Side-chain changes in a nanobody designed against a PqqD family protein

The target is a PqqD family protein from an Oscillospiraceae bacterium: MHIKDGFTVKNLQGQMTVVAEKGIDNTIVLTETALFLWKMLENGNPTKSEMLNALLDNFEISTVLALGDIDVFLRTMRENGIIEE

The starting binder is a nanobody (VHH), numbered sequentially along its chain: QVQLVESGGGLVQAGGSLRLSCAASGYIFGVFEMGWFRQAPGKEREGVAAMNLIRNTALYADSVKGRFTISRDKGKNTVYLQMDSLKPEDTATYYCAAFERLPDGGIAVHWGQGTQVTVSS

Co-folded model of the target and the binder:
């Protein structure tokens, strides 16, 4: 899975926010773990399992909470047409 | 094979309490964490509480901190979720999960069948 062309992240008033090429249509603010997952998608085509392992390796987070964060992140990205498989 | 059996769900009035149990059986030697997820109709499944079985430490989602407590029996493969000060927003199917480290370094997830918790106003 990867991020479609025309989406980037900007620091807007201290919040890491997804911005569409044609301007801001929706406000999607990324948490710290969501930003990490975004960067993984920018730099490659990670699987869900790779995302889980990476969160566990880079954050003091439980497996329950990391998997929950991934599920929410991926749903948000898919619902807004930001990623493709 | 890890098998999980949940119990303790039910109907309770707001402000009330329930205690969920999850008993793990089978080949559990690679299981390093157990915990709870919940899913309300039309919503994404979310993590609720986690018990690290190696360190015996607990972590919680912000929405349940101070109201829910995860615990385990020493020497048993059972975790509990004590749910206090319940709100209608806590209404969901609650799933126990166990995470197993595989020999290749991967993580396998094992799910319980789910138990319904309904909080009436």

All structures and outcomes described here are computed predictions, and none has been measured experimentally.

Trial 1 makes the changes F29->A, L59->D and F99->I in the starting binder and outperforms it in silico. Binder L59 only rests against target S62, whereas D59 hydrogen-bonds to both its backbone and side chain and also touches target L65. Binder I99 keeps the contacts of F99 with target T63 and V64 but not L67, and binder E33 loses its bond to the T63 side chain. Binder position 29 makes no stable contact either way. The polar partner for S62 is a plausible source of the gain, although no change is isolated here. All three enter the baseline, the best design so far.

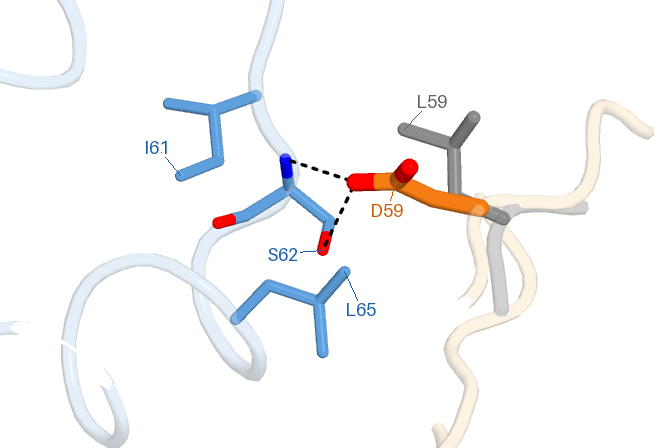
Binder L59->D beside target I61, S62 and L65, with the old side chain in gray, the new one in orange and target residues in blue. These views use one predicted model apiece and draw its polar contacts as dashes; only those that persist from model to model count as bonds in the text.

Trial 2 introduces F32->Y in CDR1, and predicted binding is improved. Binder F32 only grazes target T63, while Y32 packs against it and forms a hydrogen bond. Tyrosine keeps the aromatic ring and adds a hydroxyl, which probably suits a threonine offering both a methyl and a hydroxyl group. Y32 joins the baseline.

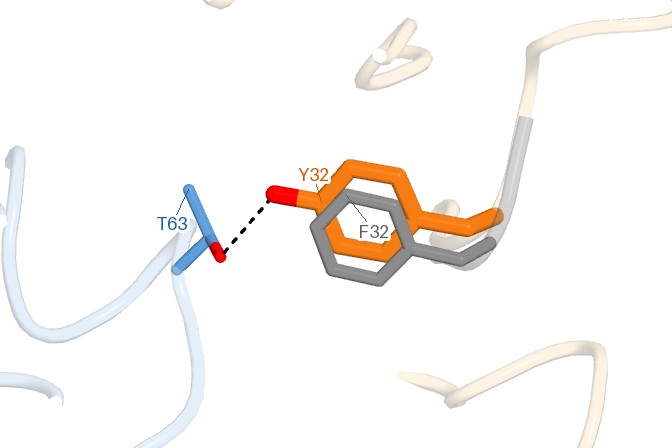
Binder F32->Y beside target T63.

Trial 3 combines G35->Y, D59->T and I99->M and scores far below the baseline. The variant cannot be placed reliably on the target, so its contacts are unknown. In the baseline, binder G35 lies at the edge of target V64, binder D59 bonds to target S62, and binder I99 covers target T63 and V64. Disturbing any of these could account for the loss.

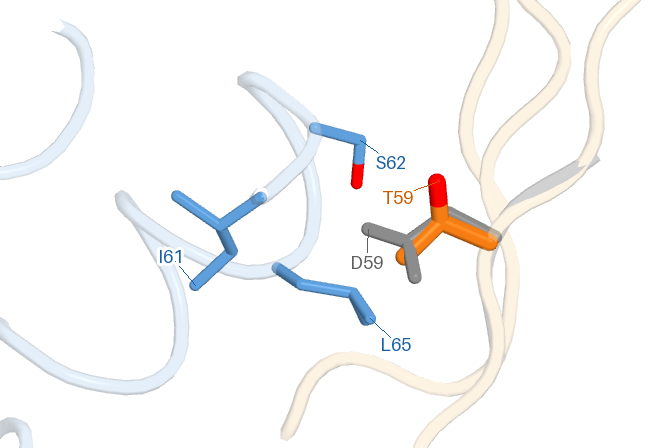
Binder D59->T near target I61, S62 and L65, with the variant superimposed on the baseline pose.

Trial 4, Y32->P, gives a predicted loss. Proline makes no lasting contact with the target, so the hydrogen bond and packing that binder Y32 provides at target T63 both disappear. It probably lacks the reach, has no hydroxyl, and may also constrain the CDR1 backbone.

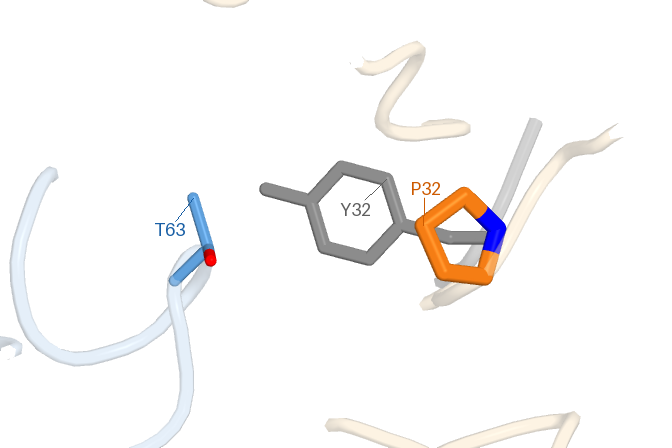
Binder Y32->P beside target T63.

Trial 5 tests G35->Y alone, and predicted binding is greatly reduced. No dependable binding pose emerges. Glycine has no side chain, yet binder G35 already brushes target V64, which suggests that a ring here would fill space the target needs. This change alone is enough to produce a loss like that in trial 3, though it does not show that the other two changes there are harmless.

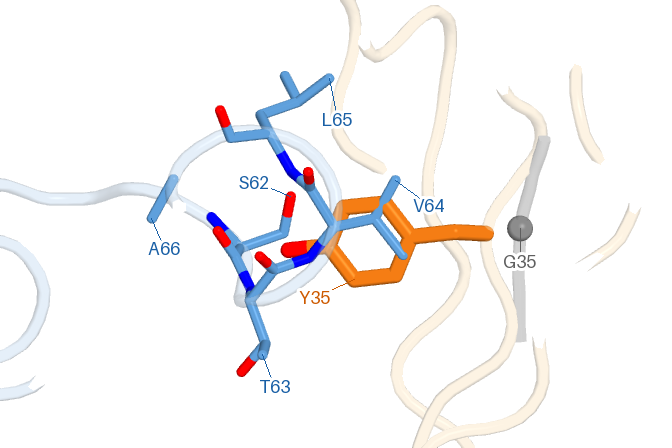
Binder G35->Y superimposed on the baseline pose, with target S62, T63, V64, L65 and A66.

Trial 6, N56->D in CDR2, leaves predicted binding essentially unchanged. Neither residue has a steady partner on the target, so the added negative charge presumably has little to act on. The baseline keeps N56.

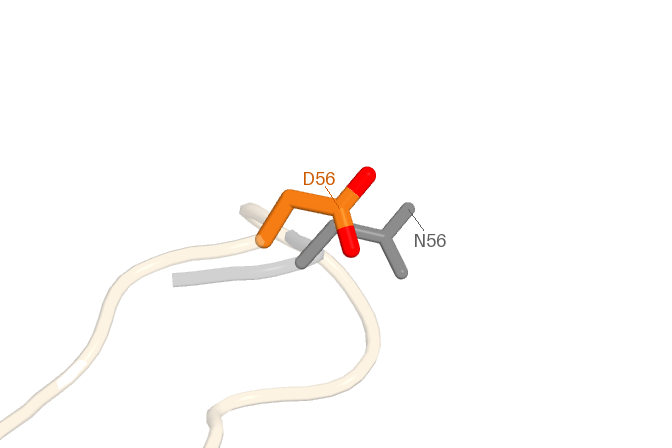
Binder N56->D, with no target residue near enough to be drawn.

In trial 7, G35->W underperforms the baseline in silico by a wide margin. The binder adopts a different pose, in which the light contact with target V64 is gone and W35 finds no stable replacement. Together with the tyrosine result, this suggests that the original arrangement has no room for an aromatic side chain at this position.

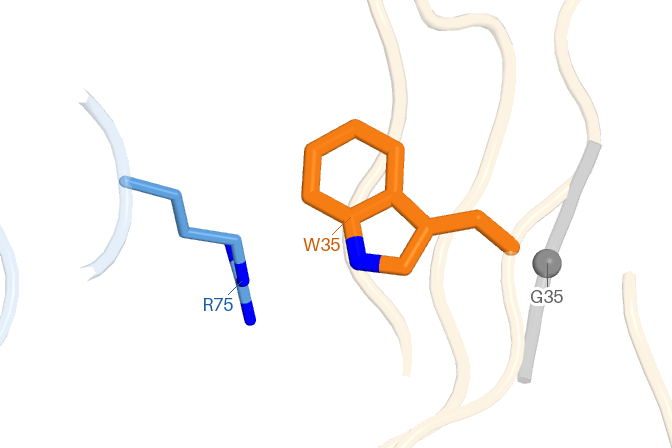
Binder G35->W near target R75, with the baseline binder superimposed on the variant's pose.

Trial 8 makes the change D59->I, which brings a large predicted loss. Binder I59 packs against target I61, S62 and L65, but its side chain cannot form the hydrogen bonds that aspartate makes to S62. Hydrophobic contact appears to be a poor substitute for those bonds, which supports a role for D59 in the gain of trial 1.

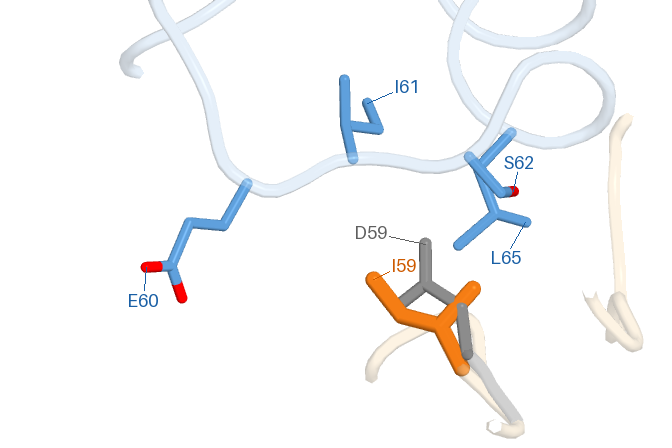
Binder D59->I among target E60, I61, S62 and L65.

Trial 9 brings together Y32->H, E33->D and I107->L, and the variant scores far below the baseline. Its position on the target is too uncertain to assign contacts. In the baseline, binder E33 hydrogen-bonds to the backbone of target T63 and V64, and the shorter aspartate may fall short of them. However, the bond from binder Y32 to target T63 and the slight contact of binder I107 with target L52 are also at stake, so the cause is unresolved.

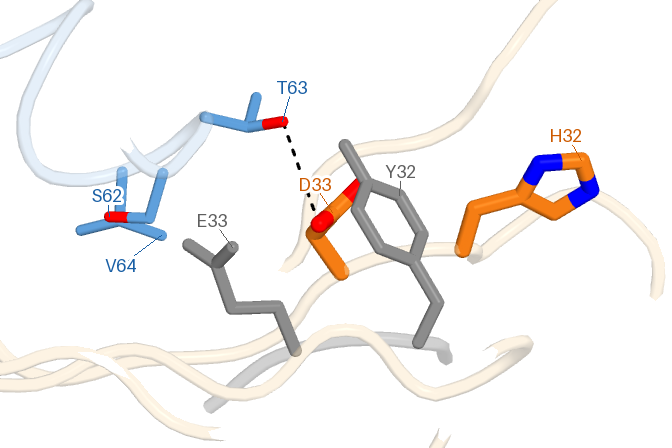
Binder E33->D and Y32->H beside target S62, T63 and V64.

Trial 10 combines Y32->P, E33->H and G35->Y, a set expected to hurt binding severely. Again there is no reliable pose. P32 and Y35 are each unfavorable alone, so the result says little about histidine at binder position 33, even though it removes the carboxylate that holds the target backbone.

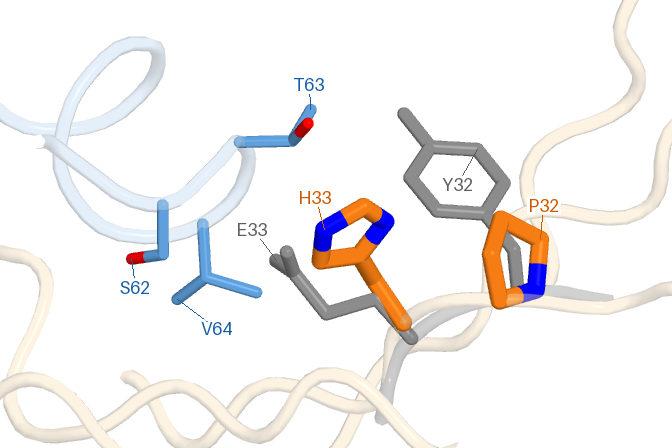
Binder E33->H and Y32->P superimposed on the baseline pose, with target S62, T63 and V64.

With A50->T in trial 11, predicted binding is sharply reduced. Both residues pack against target V64, and the variant even gains a hydrogen bond from binder E33 to target T63 and packing of binder I107 against target L52. The contacts do not explain the loss. One possibility is that the branched threonine fits less well beside V64 than the single methyl group of alanine.

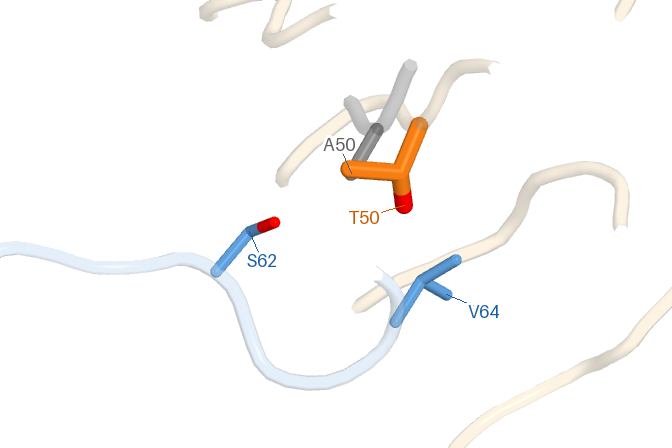
Binder A50->T beside target S62 and V64.

Trial 12 introduces Y32->K, E33->D and A50->D and scores below the baseline. Binder K32 loses contact with target T63. Binder D33 bonds to the T63 side chain, while the bonds to the backbone of target T63 and V64 pass to binder D50. In CDR3, R101 and the G105 backbone gain hydrogen bonds to target N53, and binder I107 settles against target L52. Against this, binder D59 loses its bond to the target S62 backbone, and binder I99 and E44 stop packing against target V64 and D71, respectively. The substitute carboxylate at position 50 may explain why the loss is milder than with T50, but the changes cannot be separated.

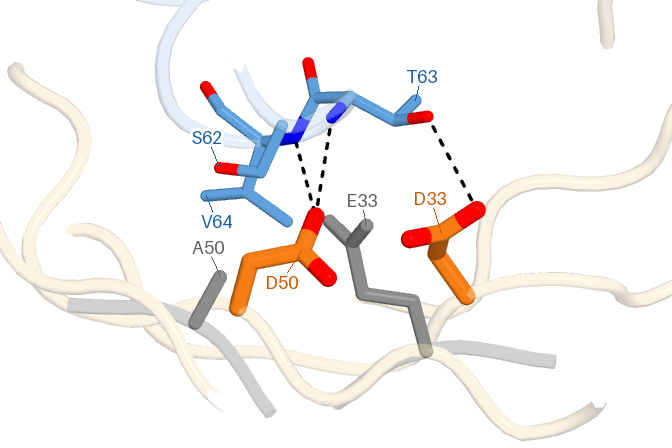
Binder E33->D and A50->D with target S62, T63 and V64.

Trial 13, comprising A50->L, D59->L and I99->F, gives a large predicted loss. No trustworthy complex is obtained. Two of the changes restore starting residues, giving up the aspartate that bonds to target S62. The starting binder does dock with L59 and F99, so crowding of target V64 by binder L50 is a reasonable suspicion, though that change is not tested alone.

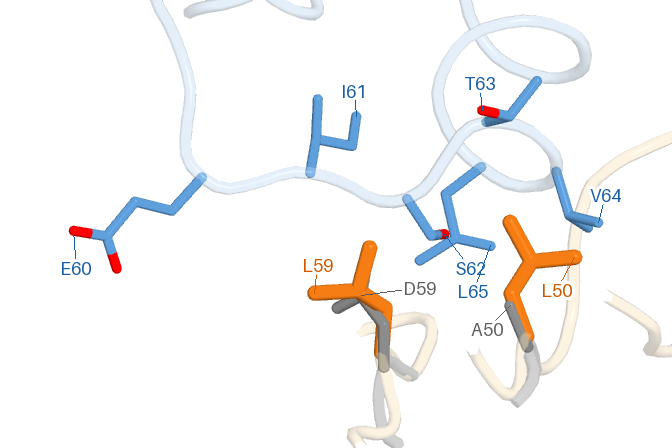
Binder D59->L and A50->L superimposed on the baseline pose, with target residues E60 through L65.

In trial 14, the combination of Y32->T, D59->N and V109->A strongly underperforms in silico. Binder T32 no longer engages target T63. Binder N59 keeps the bond to the target S62 backbone but loses the side-chain bond and the contact with target L65. Binder A109, like valine, only skims target L67. The lost contacts at positions 32 and 59 are the likelier causes, in unknown proportion.

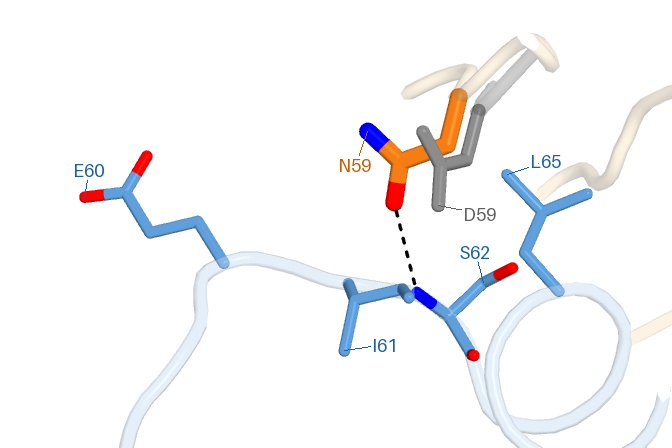
Binder D59->N among target E60, I61, S62 and L65.

Trial 15 tests I99->W, which scores far below the baseline. Binder W99 keeps contact with target T63 and reaches target L67 but leaves V64, while binder E33 gains a bond to T63. The large indole may be unable to sit against target V64 as the compact isoleucine does, and the new contacts apparently do not compensate.

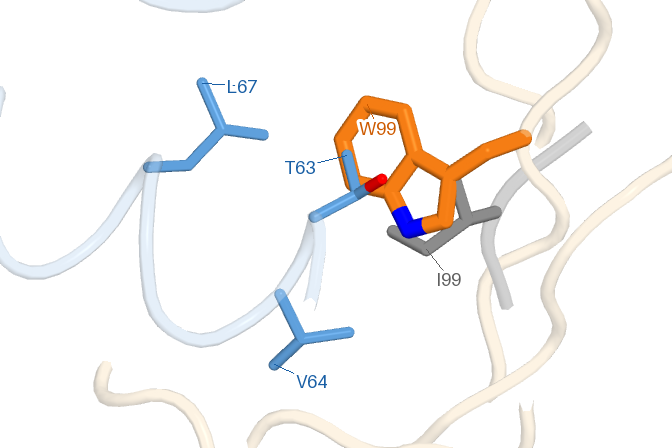
Binder I99->W beside target T63, V64 and L67.

Trial 16 makes the change V109->K, and predicted binding is reduced. Binder V109 is marginally in contact with target L67, and K109 is just as marginal against target L67 and D71. No salt bridge forms with D71, so the lysine may bring a charge to the rim of the interface without a useful pairing.

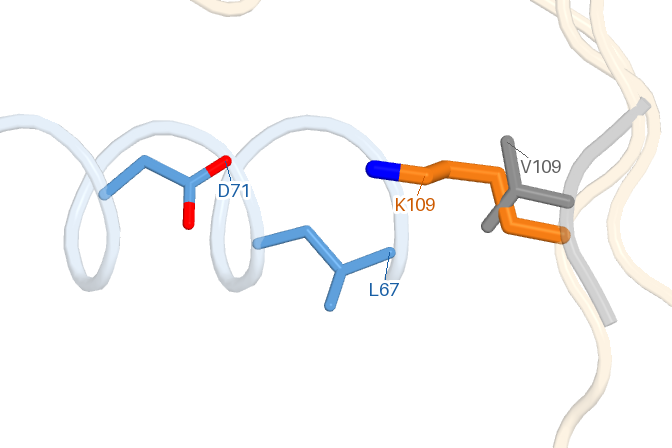
Binder V109->K near target L67 and D71.

Trial 17 introduces G105->R in CDR3 and yields a predicted gain. Binder G105 has no stable target contact, whereas R105 lies against target N53 and forms a salt bridge with target D57. Binder I107 also packs against target L52. The long, positively charged side chain probably anchors the loop to an acidic site that glycine cannot reach. R105 is kept.

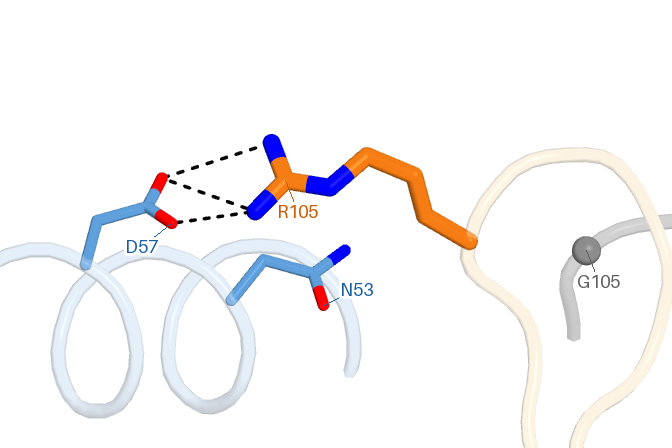
Binder G105->R beside target N53 and D57.

The best design overall carries F29->A, F32->Y, L59->D, F99->I and G105->R: QVQLVESGGGLVQAGGSLRLSCAASGYIAGVYEMGWFRQAPGKEREGVAAMNLIRNTADYADSVKGRFTISRDKGKNTVYLQMDSLKPEDTATYYCAAIERLPDRGIAVHWGQGTQVTVSS

It scores far above the starting binder, although its predicted interface is only moderately confident.

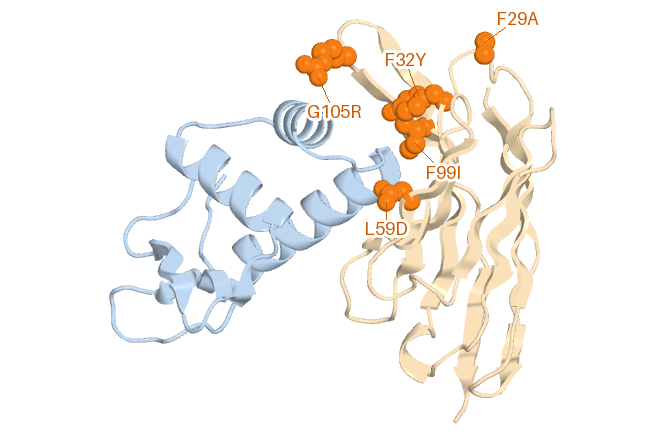
The final complex, with the target in pale blue, the binder in pale orange and side chains that differ from the start as orange spheres.

The predictions favor a binder that meets target S62, T63 and V64 with well-placed hydrogen bonds: an aspartate at binder position 59 for S62, a glutamate at 33 for the T63 and V64 backbone, and a tyrosine at 32 for the T63 side chain. The case for E33 rests mainly on its contacts, since it is never changed alone. Around target V64 they favor a close hydrophobic fit from binder A50, I99 and F37, with G35 leaving room. Further out, binder R105 pairs with target D57, and binder I107 covers target L52 and L67. The framework adds a salt bridge from R45 to target D71 and packing of E44 against target V72 and R75, although these two binder residues, like F37, are never varied. The predictions disfavor aromatic residues at binder position 35, the larger residues tried at 50, tryptophan at 99, lysine at 109, and replacements that give up the hydrogen bonds at 32 or 59.